Swapping side chains on a nanobody against a peptidase A2 domain protein

The starting design was a nanobody modelled against a peptidase A2 domain-containing protein from Halanaerobiaceae.

Target sequence: MTFKIQIKDNLPFVQMKVQYKDKEKMLKNVLVDTGSASSILKGELVREIGIKPEPEDILGSVRGVGGSEFVYIKRVDLLSIGDIIVDDFKIDVGEMDYGFDIDAIIGMDFLQKTGAIIDLHNCSISR

Starting nanobody: EVQLVESGGGLVQAGGSLRLSCVASGINPNLYAAAWYRQPPGNERDWVATILGSSTYYADSVKGRFTVSRDNAKNTLYLQMNSLEPEDTATYYCWDYFRRIWGQGTLVTVSS

Backbone model:
Amino acid sequence: MTFKIQIKDNLPFVQMKVQYKDKEKMLKNVLVDTGSASSILKGELVREIGIKPEPEDILGSVRGVGGSEFVYIKRVDLLSIGDIIVDDFKIDVGEMDYGFDIDAIIGMDFLQKTGAIIDLHNCSISR
Amino acid sequence: EVQLVESGGGLVQAGGSLRLSCVASGINPNLYAAAWYRQPPGNERDWVATILGSSTYYADSVKGRFTVSRDNAKNTLYLQMNSLEPEDTATYYCWDYFRRIWGQGTLVTVSS
């Protein structure tokens, strides 16, 4: 089954569901980024479903313009883009204050694990 | 070994301000990844704010009123608390994510 990619500012965006414990949230502006090794959620947005720093959390680092920044790492119960689904997924959570509307980035860790196929000509994603 | 010592707690009227400090001492006492937690009387310890490098994160209940910051030269973590409410009454603790240690806590009491 194929799902639509919306092109915003010449970048590919999808909607993604996140489940954490007994709560879920639909993220509307998720950047598909094959140039990112890891996926990251915007912490402010996912806080409403209980994703927050705990003392036992493992820290990670992400590389961006201007250097590396720390993030905290969570295991979410489910990520889905339509029927492209992964369970028990380790994901970074960060501030993600980029000055424009991004709710999450889906990187190579998700794309390779799910076997996602990105069709930029037809603006679609499938598995 | 690193030790964390909080200070700056006390009695303050609602609407007032306090600044808490957490001073790290010992060998290589940086606070690059650290947090403030609080324990209200008779309740469990709740998350307040976290600083990871230059990124900051806040609990919804304190966002816009509290600011976490760090002075690397002094190995000190700060919590600036403005517009204090009686619900902010708690013992405030400093947490070091890398060393996995707590401070002893500093009591904040907000009276109406």

Numbering runs sequentially along each chain, with no antibody scheme. Every structure and binding effect here was predicted from modelled interfaces, and nothing was measured.

The nanobody used its framework as well as its loops. Its Y37, W95, Y97 and W102 gathered around the target's P55, while its W47 lay against target R47, K52 and P53. From CDR2, L52 met target L59, F70 and V71, and Y57 rested on target Y72, G94 and E95. The nanobody's K63 formed a salt bridge with target E44. All the swaps below are in the nanobody.

The first variant made T56->Q and Y57->I in CDR2. T56 had only grazed target E95, whereas Y57 had hydrogen-bonded to that residue's backbone. The double mutant was predicted to bind more avidly than the start, and became the running best. Q56 found no lasting partner, and I57 settled against target P53, Y72 and E95. Elsewhere, the nanobody's D46 gained a salt bridge with target K52. The swaps came together, but the result suggests that position 57 could do without its hydrogen bond.

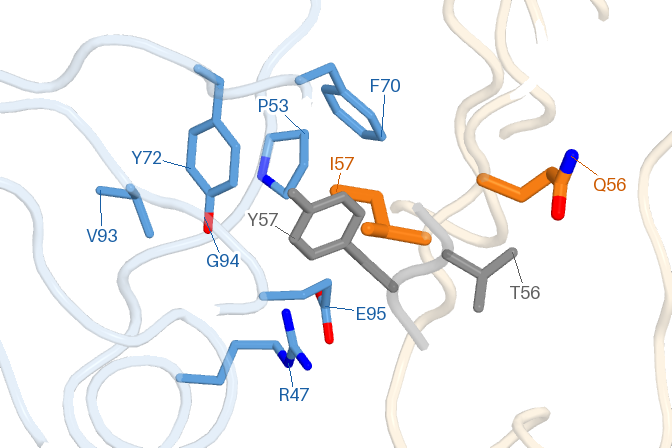
Y57->I and T56->Q near target P53, Y72 and E95, with old side chains in gray, new ones in orange and target residues in blue. The close-ups each come from a single predicted structure, whose polar contacts are dashed; the text counts only contacts that most of the models share.

Next came L52->M, Y97->R and R100->H. L52 had leaned on target L59 and F70, while in CDR3 Y97 had covered target P55 and L59, and R100 had brushed target P55 and E56. With these in place, predicted binding was far weaker than for the running best. No reliable pose emerged, so there were no new contacts to read. Putting a charge where a ring had covered proline and leucine is one plausible cause.

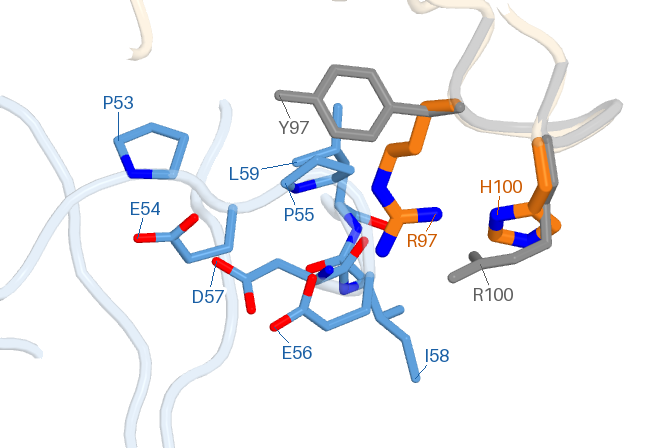
Y97->R and R100->H laid onto the earlier pose, beside target P55, E56 and L59.

Another variant paired L52->I, at the contact with target L59 and F70, with Q56->T, where the glutamine had no steady partner. Its modelled interface bound about as well as the running best's, and it was not kept. I52 touched the same residues as the leucine, and T56 stayed free. Leucine and isoleucine are equally sized hydrocarbons, which probably made the exchange easy.

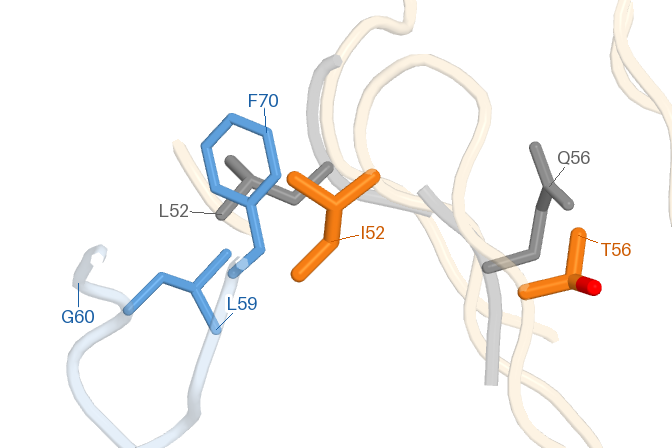
L52->I and Q56->T, with target L59, G60 and F70.

N30->G, L52->F and I57->Y followed. N30, in CDR1, had made no regular contact, L52 had sat on target L59 and F70, and I57 on target P53, Y72 and E95. The change was predicted to hurt binding badly. The pose shifted, with F52 reaching target P53, L59, V71 and Y72, and Y57 moving to target R47, K52 and P53. The nanobody's Y37 lost its hydrogen bond to the target P53 backbone. The larger side chains may not have fitted the earlier arrangement.

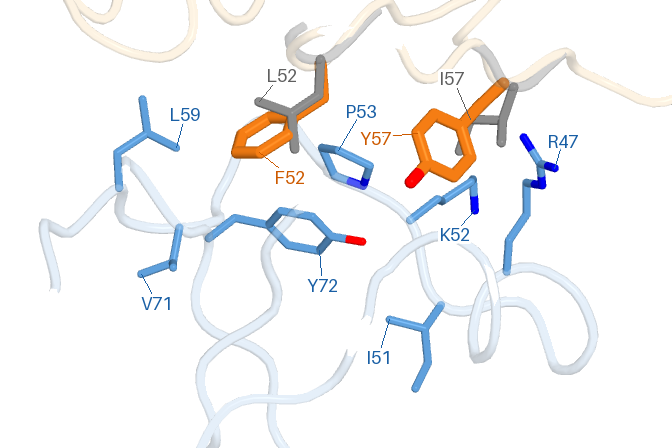
L52->F and I57->Y, with the old binder laid onto the new pose, near target R47, P53, L59 and Y72.

The next variant combined T50->I, I57->H and Y97->W. T50 had lightly touched target P53 and L59, I57 had met target P53, Y72 and E95, and Y97 had covered target P55 and L59. Predicted affinity declined. I50 rested against target P53, and H57 hydrogen-bonded to target E95 but left Y72. W97 moved off target P55 toward E54 and the D57 backbone, while the nanobody's W95 lost its bond to target P55. The new polar contacts apparently did not repay what was given up.

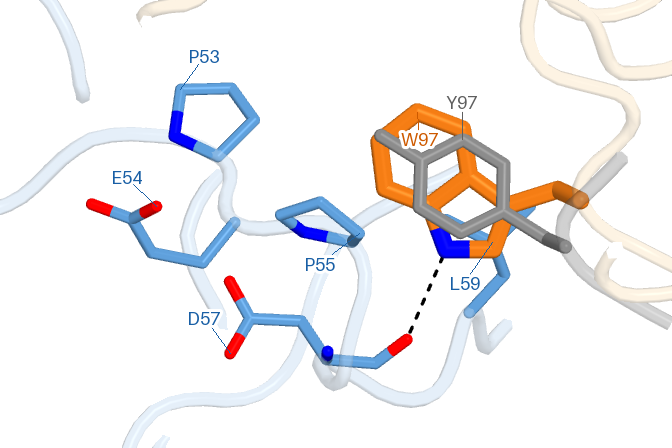
Y97->W among target E54, P55, D57 and L59.

Then came S54->D, I57->F and F98->N. In the running best, neither S54 nor F98 held a steady contact, and I57 lay against target P53, Y72 and E95. This mutant was expected to bind more avidly, and it became the new running best. F57 spread across target Y72, G94 and E95, while D54 only skimmed target E95 and N98 target L59. The nanobody's Y58 also regained a backbone hydrogen bond to target R47. A flat, nonpolar ring plausibly suits the exposed surface around a glycine, although no swap was isolated.

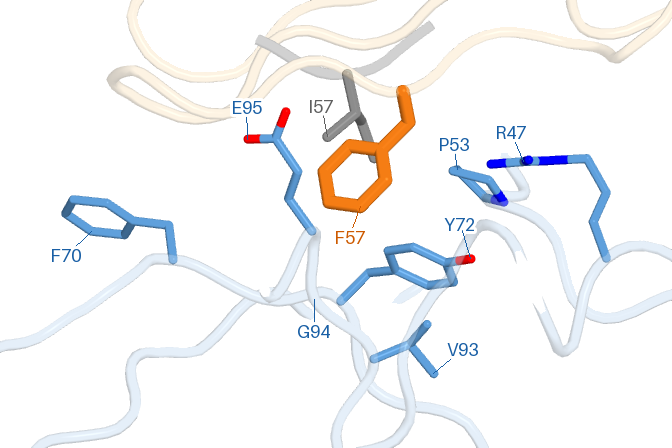
I57->F beside target Y72, G94 and E95.

The following variant made Y32->N, F57->Y and R100->K. Y32, in CDR1, had leaned on target F70, F57 had covered target Y72, G94 and E95, and R100 had hydrogen-bonded to the backbone of target P55, E56 and D57. With these swaps, computed binding was weaker than for the running best. Y57 kept the ring's contacts and added a bond to the target E95 backbone, but N32 and K100 hardly reached their old partners. Lysine has fewer hydrogen-bond donors than arginine, which may have contributed.

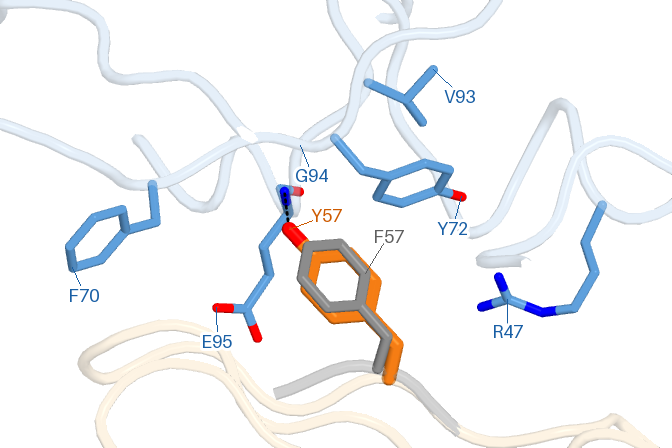
F57->Y next to target Y72, G94 and E95.

Y32->N and F57->Y were also tried with Q56->T, which replaced a glutamine that only brushed target E95. The interface was again predicted to bind worse. As before, N32 nearly let go of target F70 and Y57 bonded to the target E95 backbone, while T56 stayed marginal. Since R100 was intact here, suspicion fell on the shared swaps at 32 and 57.

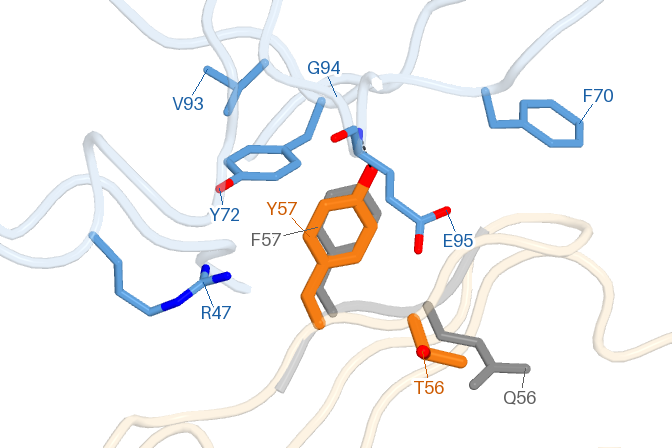
F57->Y and Q56->T near target Y72, G94 and E95.

F57->L was then paired with W95->F. F57 had covered target Y72, G94 and E95, and W95 had both rested on target P55 and hydrogen-bonded to its backbone. The change was roughly neutral for predicted binding, so the running best stayed. L57 touched target P53, F70, Y72 and E95. F95, lacking the indole NH, lost the hydrogen bond but stayed on the proline. Nonpolar contact seems to have been enough at both positions.

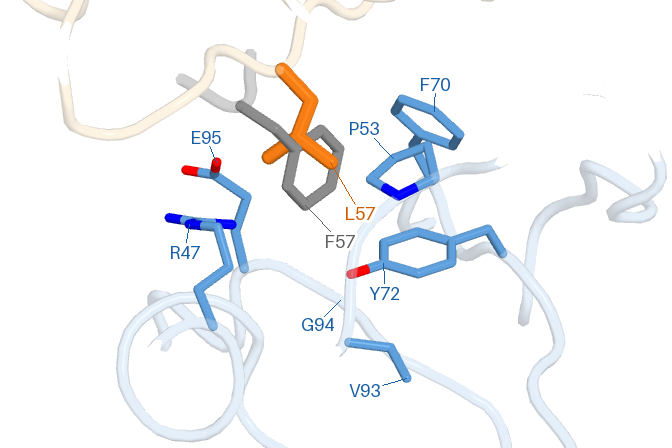
F57->L among target P53, F70, Y72 and E95.

The next swaps were L52->Y, Y97->F and N98->V. L52 had contacted target L59, F70 and V71, Y97 had lain over target P55 and L59, and N98 had grazed target L59. Modelled affinity fell sharply. Y52 met target L59, G60 and F70, F97 kept the tyrosine's partners, and V98 had none. Farther away, the nanobody lost its Y58 bond to target R47 and its K63 salt bridge with target E44. A bulky ring at 52 may have disturbed the seating, though the swap at 97 could also have mattered.

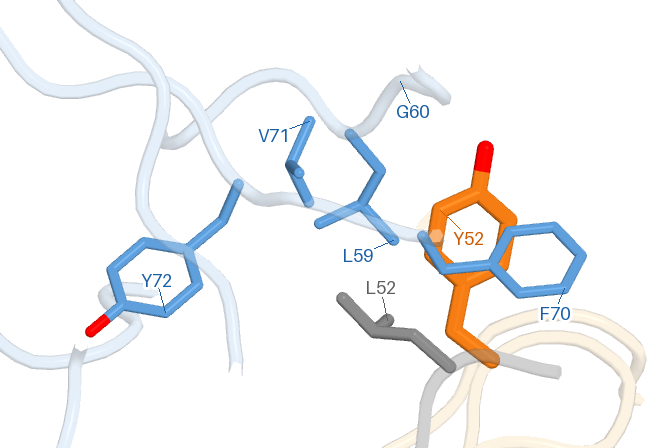
L52->Y beside target L59, G60 and F70.

F57->Y and Y97->F together added a hydroxyl to the ring on target Y72, G94 and E95, and removed one from the ring on target P55 and L59. The mutant was predicted to bind much less avidly than the running best. Y57 again bonded to the target E95 backbone, and F97 kept its partners and added target E54. These contacts do not explain so large a drop. Still, every F57->Y variant had fared worse, and both Y97->F variants far worse.

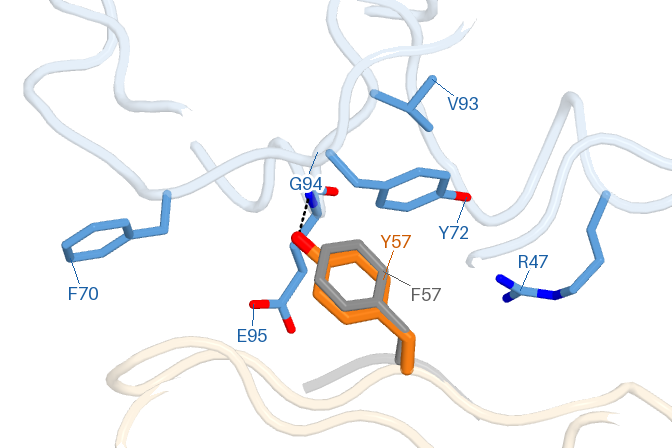
F57->Y with target F70, Y72, G94 and E95.

Another variant made Y32->M, Q56->K and F57->L. Y32 had rested on target F70, Q56 had skimmed target E95, and F57 had covered target Y72, G94 and E95. With these in place, expected binding was about the same, and the running best stood. M32 and K56 made no lasting contacts, while L57 met target F70, Y72 and E95. Leucine again looked like a workable substitute, and the contact from position 32 appeared dispensable in this setting.

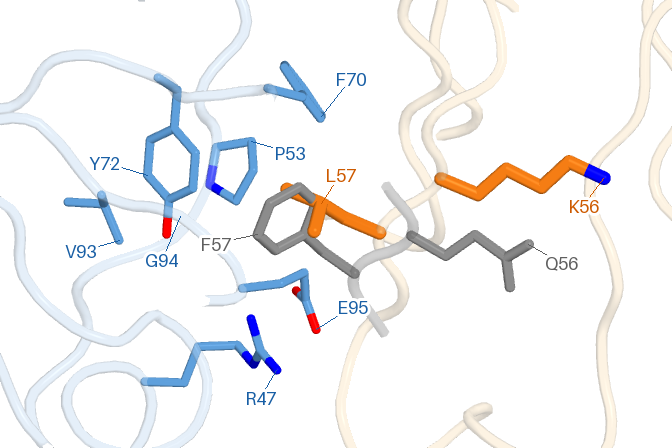
F57->L and Q56->K near target F70, Y72 and E95.

F57->R and R100->G replaced the ring over target Y72, G94 and E95 and the side chain that bonded to the target backbone from P55 to D57. The interface was predicted to bind far worse, and no trustworthy pose was found. Arginine might seem a natural partner for target E95, but losing a nonpolar ring and a backbone anchor together was probably too costly.

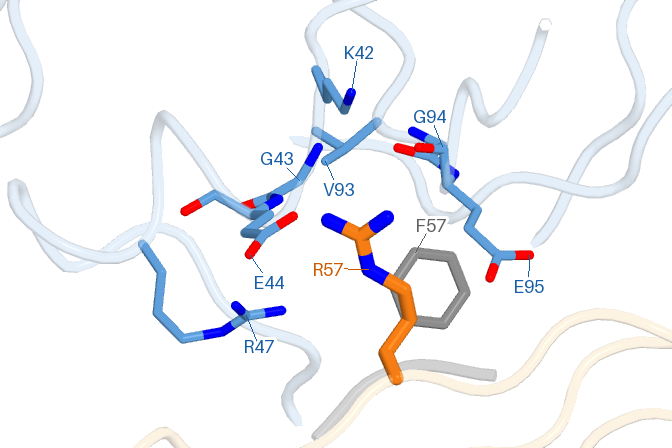
F57->R laid onto the earlier pose, with target E44, R47, G94 and E95.

A33->G was then combined with L52->I and Q56->T. A33, in CDR1, had just reached target L59, L52 had contacted target L59, F70 and V71, and Q56 had brushed target E95. The change was predicted to help binding, and this variant became the running best. G33 remained peripheral, I52 traded target V71 for Y72, and the T56 backbone hydrogen-bonded to target E95. The nanobody's S55 also came against target F70 and bonded to its backbone. Removing the methyl at 33 may have let CDR2 settle. The other two swaps had been neutral earlier, but on a different background, so glycine cannot take sole credit.

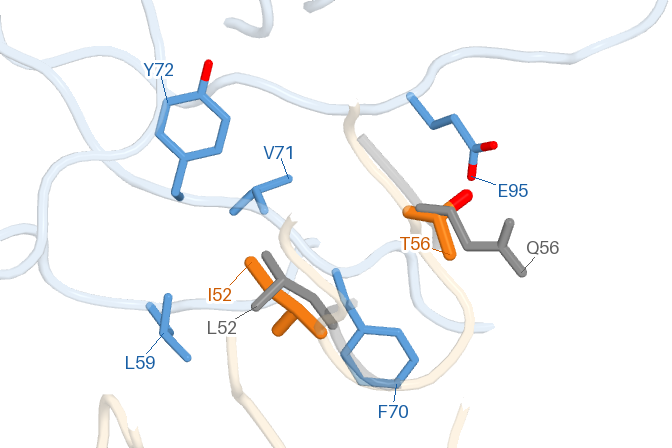
L52->I and Q56->T among target L59, F70, Y72 and E95.

Next were I52->M and W95->P. I52 had sat against target L59, F70 and Y72, and W95 had held target P55 through its ring and a hydrogen bond. Predicted affinity dropped steeply, with no dependable pose. Proline removes the ring and tends to distort a strand, which could account for it. Methionine at 52 had also been in an earlier variant that lacked a pose.

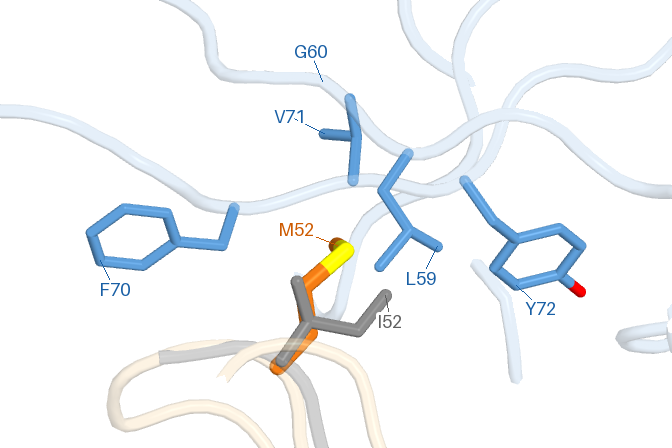
I52->M laid onto the earlier pose, near target L59, F70 and Y72.

G33->I and I52->F enlarged a residue that had grazed target L59 and another that had met target L59, F70 and Y72. The mutant was expected to bind far less avidly than the running best. I33 pressed against target L59, and F52 touched target L59, G60 and F70. The nanobody's Y32 left target F70, and its S55 lost the bond to that residue's backbone. Crowding around target L59 is a likely reason.

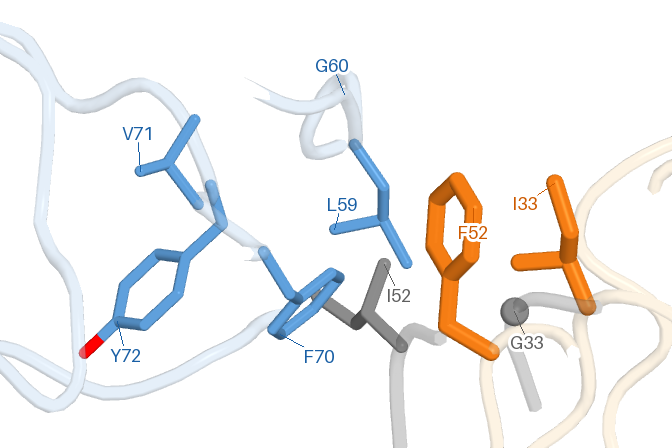
I52->F and G33->I beside target L59, G60 and F70.

The best design overall was the one made by A33->G, L52->I and Q56->T. Relative to the start it carried A33->G, L52->I, S54->D, Y57->F and F98->N, with position 56 back at threonine. Its interface was modelled with confidence, and its predicted binding was far better than the start's.

Final nanobody: EVQLVESGGGLVQAGGSLRLSCVASGINPNLYGAAWYRQPPGNERDWVATIIGDSTFYADSVKGRFTVSRDNAKNTLYLQMNSLEPEDTATYYCWDYNRRIWGQGTLVTVSS

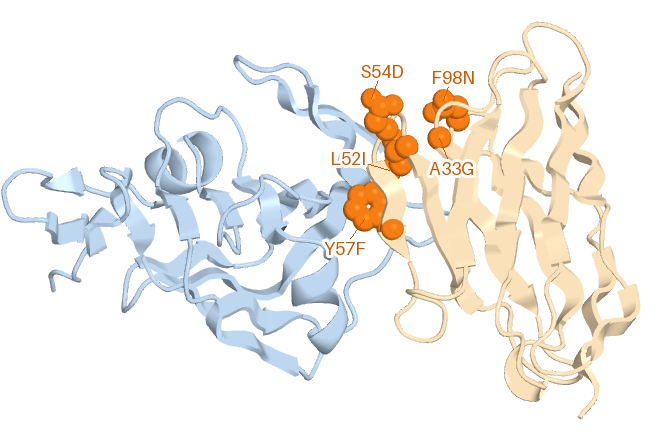
The final complex, with the target in pale blue, the nanobody in pale orange and side chains that differ from the start as orange spheres.

For this target, the predictions favor modest nonpolar side chains around its L59, F70 and Y72. That means isoleucine or leucine at nanobody position 52, with a small residue at 33. Every variant with an aromatic or methionine at 52 fared far worse. Over target Y72, G94 and E95, they favor phenylalanine at nanobody position 57, with leucine about as good. Tyrosine and histidine offered hydrogen bonds there, yet they and arginine appeared only in variants that lost ground.

Around target P55, the predictions favor keeping the nanobody's aromatic cluster of Y37, W95, Y97 and W102, along with R100 to bond to the loop's backbone. Position 95 tolerated phenylalanine, but proline there is best avoided, as is replacing Y97 or R100. The framework completes the modelled interface, with W47 against target R47, K52 and P53, and D60 and K63 forming salt bridges with target R47 and E44. Because the swaps always came in groups, these preferences are inferences from recurring patterns.